The target is an ankyrin repeat domain-containing protein from Actinomycetes.

Target sequence: GPRRTRLLLDHGAEIDGRGAHPAFGGRTPYELAMLNGHREVAEILRVAGASGELGPQDQFVAACLRGDRAAATAAPELLAQALADTPDLINRAAEHGHRAAVRLLVDLGFDVNHRRRSTPLHEAAWNDDVPMAETLVALGADPTIEDLDHEATPLEFAEYGQKEAAATYLRTLTDPPPGTV

Starting minibinder: SEEEKERAARELADLYNTQLERLGAMVENSDPEDPAVVEEVVEKFLEIWDQVREGAEQIDPEFFRDFFFGRN

This is the structural model for those sequences.
Amino acid sequence: GPRRTRLLLDHGAEIDGRGAHPAFGGRTPYELAMLNGHREVAEILRVAGASGELGPQDQFVAACLRGDRAAATAAPELLAQALADTPDLINRAAEHGHRAAVRLLVDLGFDVNHRRRSTPLHEAAWNDDVPMAETLVALGADPTIEDLDHEATPLEFAEYGQKEAAATYLRTLTDPPPGTV
Amino acid sequence: SEEEKERAARELADLYNTQLERLGAMVENSDPEDPAVVEEVVEKFLEIWDQVREGAEQIDPEFFRDFFFGRN
Repeated sequence: GPRRTRLLLDHGAEIDGRGAHPAFGGRTPYELAMLNGHREVAEILRVAGASGELGPQDQFVAACLRGDRAAATAAPELLAQALADTPDLINRAAEHGHRAAVRLLVDLGFDVNHRRRSTPLHEAAWNDDVPMAETLVALGADPTIEDLDHEATPLEFAEYGQKEAAATYLRTLTDPPPGTV
Repeated sequence: SEEEKERAARELADLYNTQLERLGAMVENSDPEDPAVVEEVVEKFLEIWDQVREGAEQIDPEFFRDFFFGRN
């Protein structure tokens, strides 16, 4: 006919070969997309022929980062392992802007103030992500904690990065409310 | 310096995540079984991936890996 059905080419070797770089730790593009919460893209890579599988622990991490409460609560041994081995999942969820994932992780016992090098609130400040910052504060995030490298608060991160919306919000947390004078 | 590497790594991670979120939104508005959609997504993904790899090499690939994936 005048319009040909487009055949789906197998891209598996091309996609997988790009995972062979130190920046990606030997993981495939499929695995990394899943672990970073980009499930829809990862599944398209699979349809295109990408290989790689997530082991049970990685599946659990991916479920947490996409906010999948049913999957994350189904495996208490994997939760215990994640709390011990990857306490910074909440920092990653905040960096990625996944508010439902942040709420899930707090419910699961992750520390909303976890500081590997910075806290989740620092990540929200850097991203100019006021909805995330509000969520974190409602969950108990402490806006006065300083990061490891610069001894800077989340407000100072926002000011340094010229993140005006986040800075405006974060100032309301450190200044006395006008109605209390 | 370590401060310059951290800033560069944050910006690169932001680039990756923003581009992948945009690509994911395109996928949600498309037929995922359509071969043309799959080919376009793969093409765009590989372009993003190559940009991230190149950026990580300019910074420090192992530093970026540890920064981006949260491992110690």

All structures and binding outcomes here are computed, not measured.

## Step 1: Position 70

Problem: What does G to A at position 70, in the binder's tail, do?

Solution: The predicted effect is neutral, so the parent (the best design so far) stays. Glycine skims target D88 and R116, and the added methyl group only extends that fleeting contact to R92.

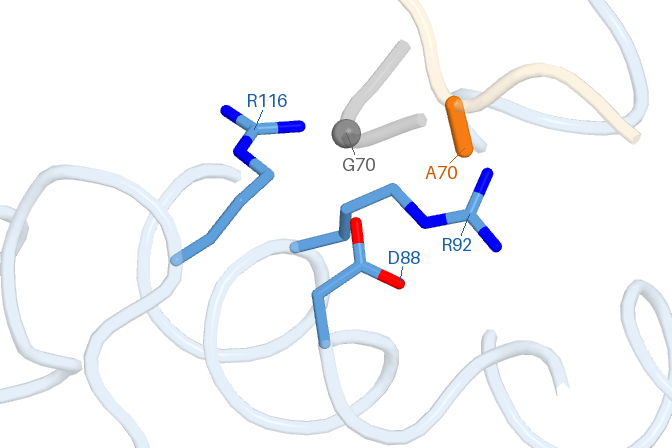
G to A at position 70 beside target D88, R92 and R116, with old side chains gray, new ones orange and target residues blue. Each close-up shows one of several predicted models, with close polar atoms joined by dashes; the description keeps to bonds found in a majority of the models.

## Step 2: Helices and tail

Problem: What happens with L to I at position 23, P to L at 35, D to E at 66 and R to Y at 71?

Solution: The predicted effect is strongly negative, with no reliable docking. In the parent, L23 touches target V41, P35 meets R6, and the backbones of D66 and R71 hydrogen-bond to R116. No single mutation can be blamed.

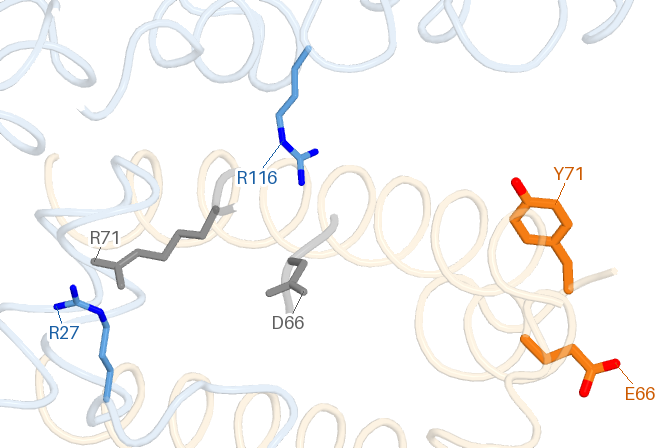
R to Y at position 71 and D to E at 66, overlaid on the parent's pose near target R27 and R116.

## Step 3: Aromatic rings

Problem: How about E to Y at position 21, A to W at 36, F to W at 45 and R to Y at 53?

Solution: Docking becomes uncertain, a large negative predicted effect. Binder F45 normally nestles against target P29, V41 and L45, and R53 against H21 and F24. Tryptophan may crowd the first site, though it is not tested alone.

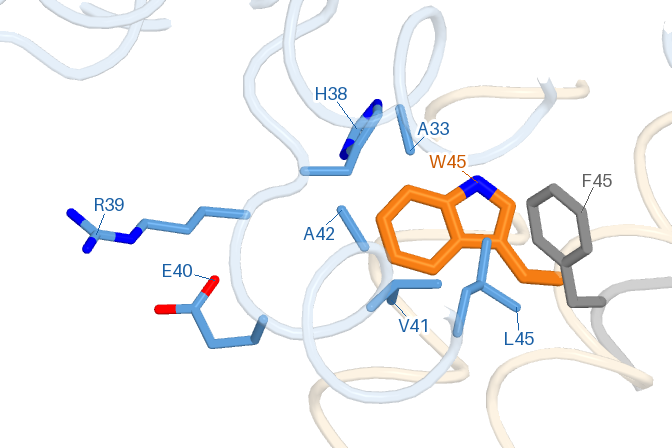
F to W at position 45, overlaid on the parent's pose near target V41 and L45.

## Step 4: Position 57

Problem: Does E to D at position 57, in helix 2, matter?

Solution: The parent stays, as the predicted effect is negligible. The shorter acid keeps the hydrogen bond to target H21 but stops packing against it, suggesting that packing is dispensable.

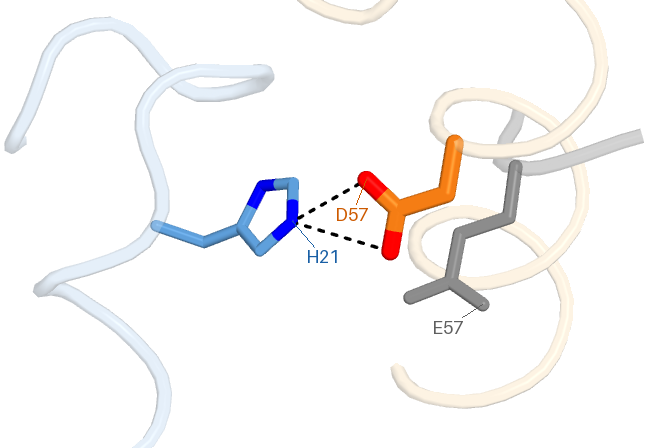
E to D at position 57 beside target H21.

## Step 5: Position 61

Problem: What comes of P to W at position 61, in helix 3?

Solution: The predicted effect is sharply negative, leaving no dependable pose. Proline rests on target H21 and A23. Tryptophan may be too large here, or the helix may miss proline's rigidity.

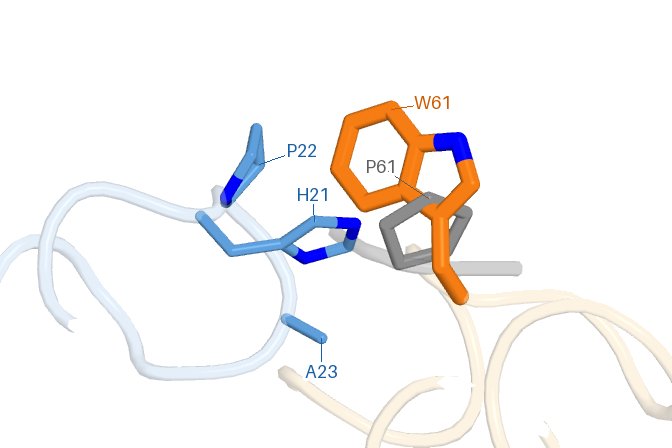
P to W at position 61 near target H21, P22 and A23.

## Step 6: Helix 1 and tail

Problem: What about R to K at position 7, R to M at 10, E to M at 21 and G to A at 70?

Solution: Together they have a large negative predicted effect, and the pose is unresolved. Binder R10 forms a salt bridge with target E123 and lies against W126, while the others barely reach the target. Uncharged methionine cannot keep that bridge, making it a suspect.

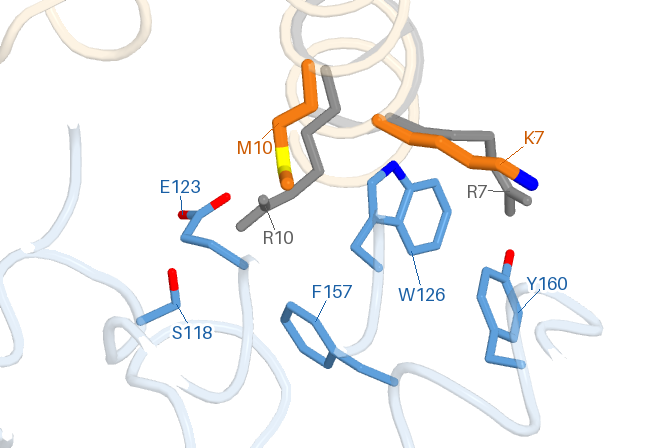
R to M at position 10 and R to K at 7, overlaid on the parent's pose near target E123 and W126.

## Step 7: Position 72

Problem: What does N to S at position 72, the binder's last residue, change?

Solution: The predicted effect is essentially nil, and the parent stands. Neither side chain makes lasting contact with the target.

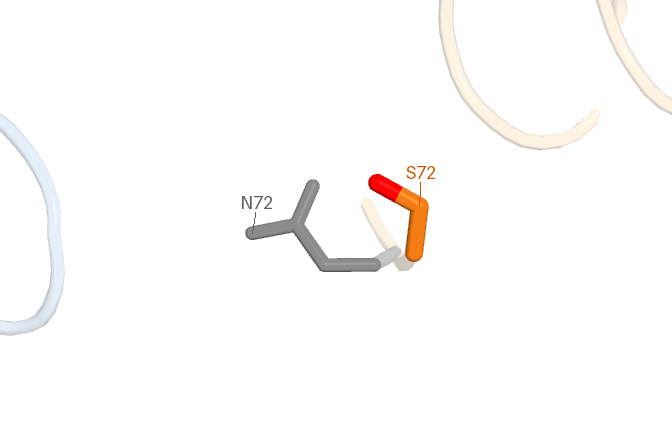
N to S at position 72, with the parent overlaid on the new pose and no target residue nearby.

## Step 8: Position 10

Problem: How does R to H at position 10 fare alone?

Solution: Its predicted effect is strongly negative, with no trustworthy pose. Histidine is shorter and mostly uncharged, so it probably cannot bridge to target E123 while lying against W126. This fits the suspicion from step 6.

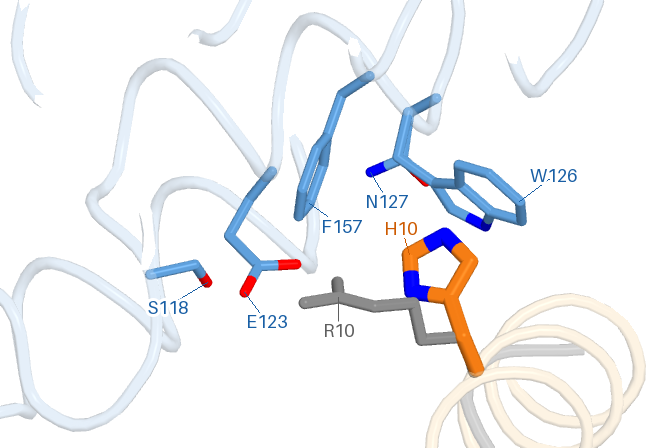
R to H at position 10, overlaid on the parent's pose near target E123, W126 and F157.

## Step 9: Position 36

Problem: What follows from A to Q at position 36, in helix 2?

Solution: With a neutral predicted effect, the parent remains. Neither residue steadily engages the target, so glutamine's polar tip apparently finds no partner.

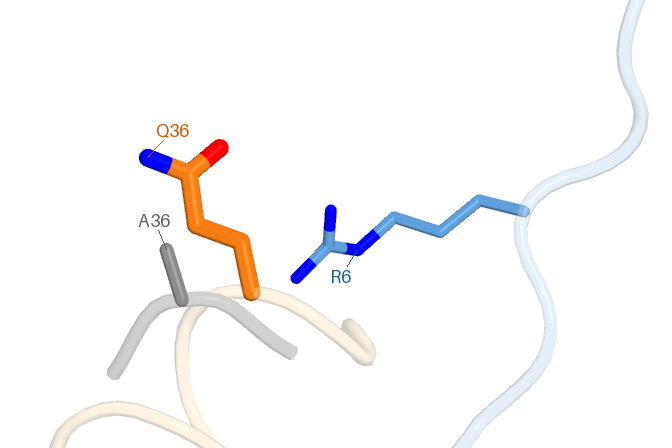
A to Q at position 36 near target R6.

## Step 10: Helices 1 and 3

Problem: What about D to R at position 14 with F to V at 69?

Solution: The predicted effect is positive, and this becomes the parent. Binder D14 sat near the like-charged target E95, whereas R14 packs against W126 and N127, albeit near positive K163. Valine keeps phenylalanine's contacts with target F24 and L32. Relieved repulsion and new packing plausibly help, but the mutations are not separated.

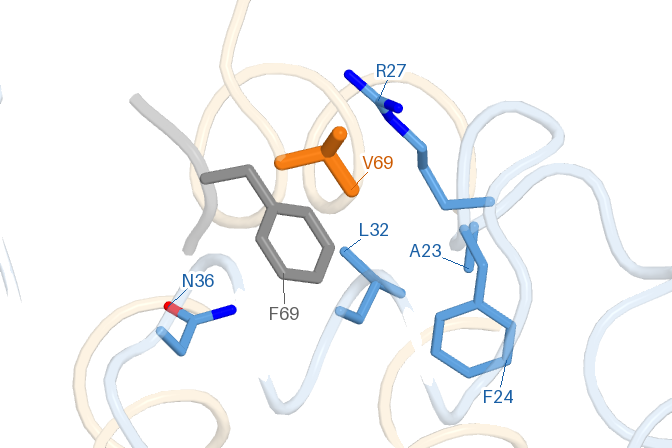
F to V at position 69 beside target F24 and L32.

## Step 11: Helices 1 and 2

Problem: What happens with E to K at position 21, E to F at 39, V to I at 41 and W to I at 49?

Solution: A large negative predicted effect follows, without a credible pose. Binder W49 spans target F24, P29 and L32 and hydrogen-bonds to the R18 backbone, while E39 hydrogen-bonds to H11. Neither replacement side chain can make those bonds, though the blame may be shared more widely.

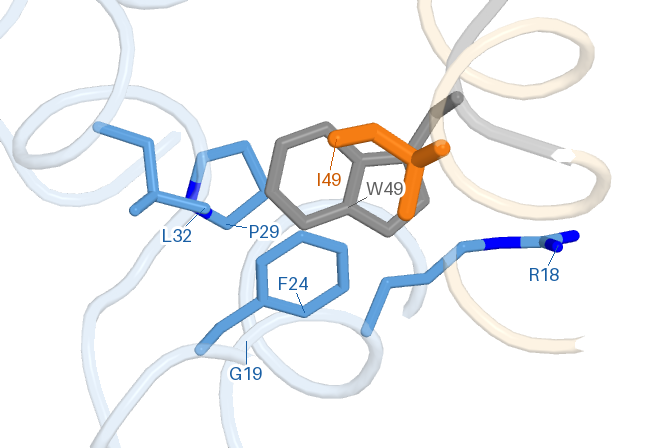
W to I at position 49 near target R18, F24, P29 and L32.

## Step 12: Positions 21 and 35

Problem: How do E to V at position 21 and P to D at 35 fare?

Solution: The predicted effect is markedly negative. D35 trades packing on target L8 for a salt bridge with R4, and binder E39 loses its hold on target H11. V21 still grazes target H38, but no longer H96 or H98. The new bridge apparently cannot offset the losses.

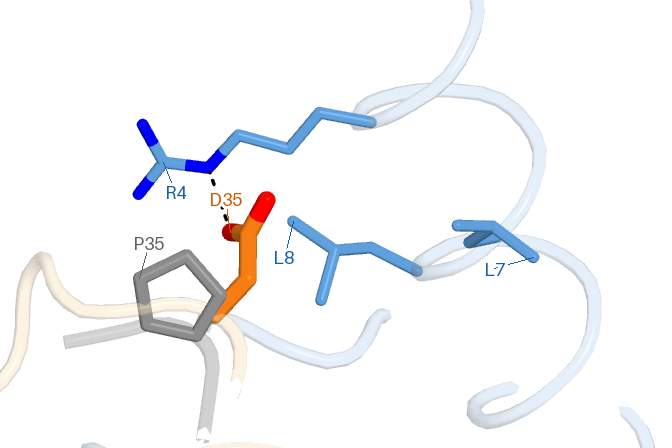
P to D at position 35 near target R4 and L8.

## Step 13: Across the helices

Problem: What about R to S at position 14, E to K at 39, R to L at 53 and P to G at 61?

Solution: Here the predicted effect is negative. S14 only brushes target N127, K39 lets go of H11, and G61 leaves H21 and A23. L53 retains contact with target H21 and F24, so the other mutations look likelier causes.

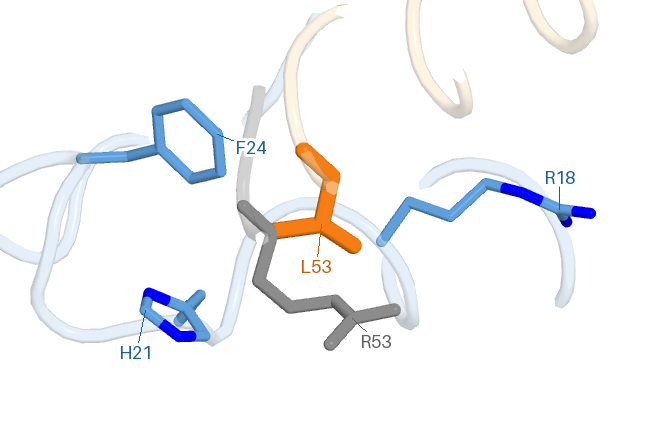
R to L at position 53 near target R18, H21 and F24.

## Step 14: Positions 15, 20, 64 and 67

Problem: What comes of L to F at position 15, L to M at 20, F to V at 64 and F to R at 67?

Solution: The set has a positive predicted effect and is carried forward. R67 replaces a backbone hydrogen bond to target R116 with salt bridges to E95 and E123. Flexible M20 reaches beyond target H38 to A33 and V41, and V64 settles onto A23 and F24. Position 15 stays off the interface. This step cannot apportion the credit.

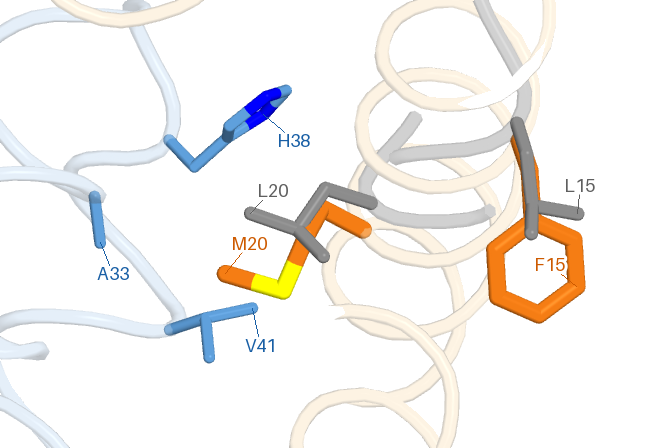
L to M at position 20 and L to F at 15, with target A33, H38 and V41.

## Step 15: Positions 38 and 53

Problem: What do V to I at position 38 and R to Q at 53 do?

Solution: The predicted effect is about neutral, so the parent holds. I38 keeps target L8 and I44 but loses A48. Q53 gives up packing and a hydrogen bond with target R18, but also removes a like-charge pairing, so these changes may cancel.

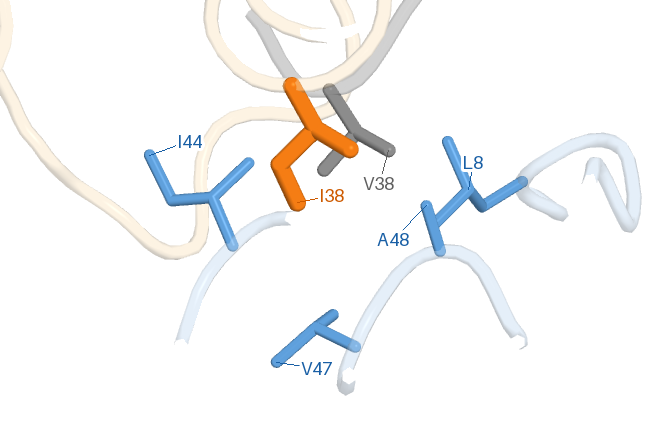
V to I at position 38 near target L8, I44, V47 and A48.

## Step 16: Position 3

Problem: What does E to G at position 3, early in helix 1, do?

Solution: The predicted effect is positive, giving a new parent. Glutamate packed against target H150, while glycine merely skims it and D149, and binder E2 gains a salt bridge with target R117. Removing an acid near D149, or loosening the helix end, may explain the gain.

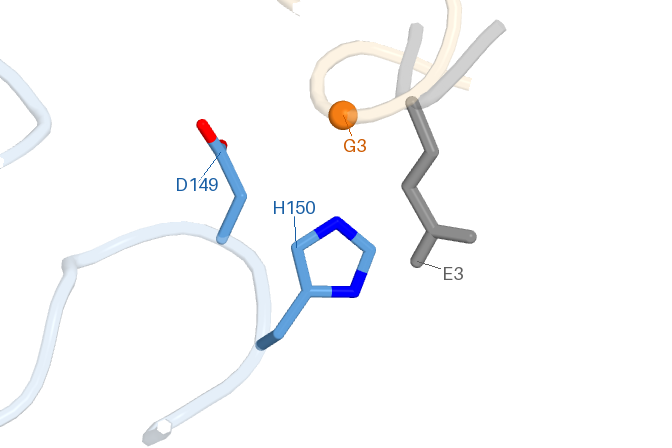
E to G at position 3 beside target D149 and H150.

## Step 17: Position 67

Problem: What happens with R to F at position 67, restoring the starting residue?

Solution: The predicted effect is strongly negative. The salt bridges to target E95 and E123 vanish, and phenylalanine finds no stable contact. In this parent, pairing with those acids appears to outweigh repulsion from target R116.

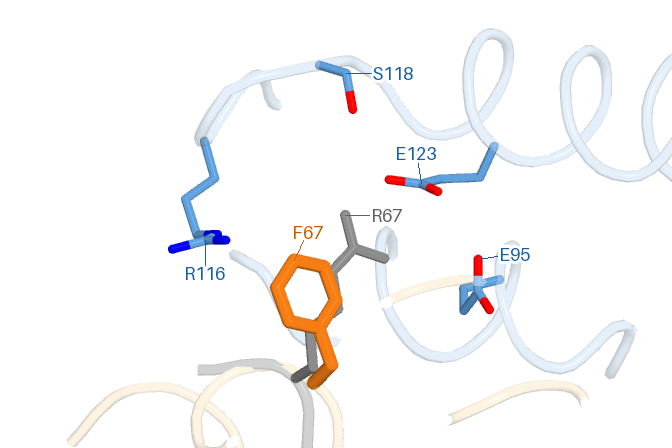
R to F at position 67 near target E95, R116 and E123.

## What this target wants

The best design comes from step 16 and also carries the mutations of steps 10 and 14. Its predicted binding is far better than the start's.

Final sequence: SEGEKERAARELARFYNTQMERLGAMVENSDPEDPAVVEEVVEKFLEIWDQVREGAEQIDPEFVRDRFVGRN

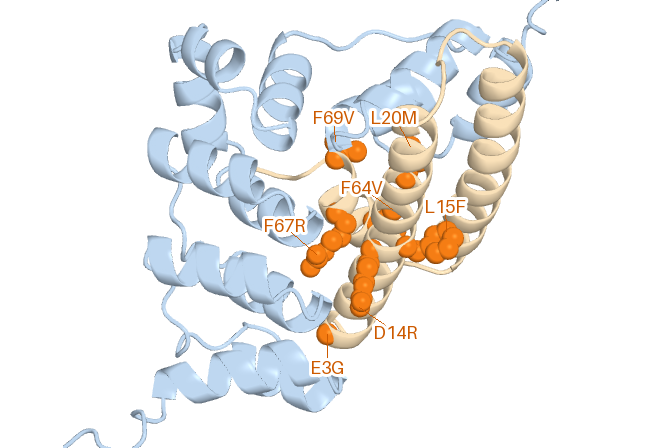
The final complex, with the target pale blue, the binder pale orange and changed side chains as orange spheres.

The predictions favor arginine at binder positions 10 and 67, facing the acidic patch of target E95 and E123. They also favor G3 and, with less certainty because they arrived in groups, R14, M20, V64 and V69.

In the modelled complex, hydrophobic binder residues V38, V42, F45, L46 and W49 cover a target surface including L8, I15, F24, P29, L32 and I44. Binder N17 hydrogen-bonds to target H38 and H96, and E39 to H11. Positions 36, 57, 70 and 72 tolerate the modest changes tried.

The predictions argue against replacing R10 or R67, or putting tryptophan at position 61. Changes to binder E21, P35, E39, F45 and W49 also merit caution, although each fared poorly only alongside other mutations.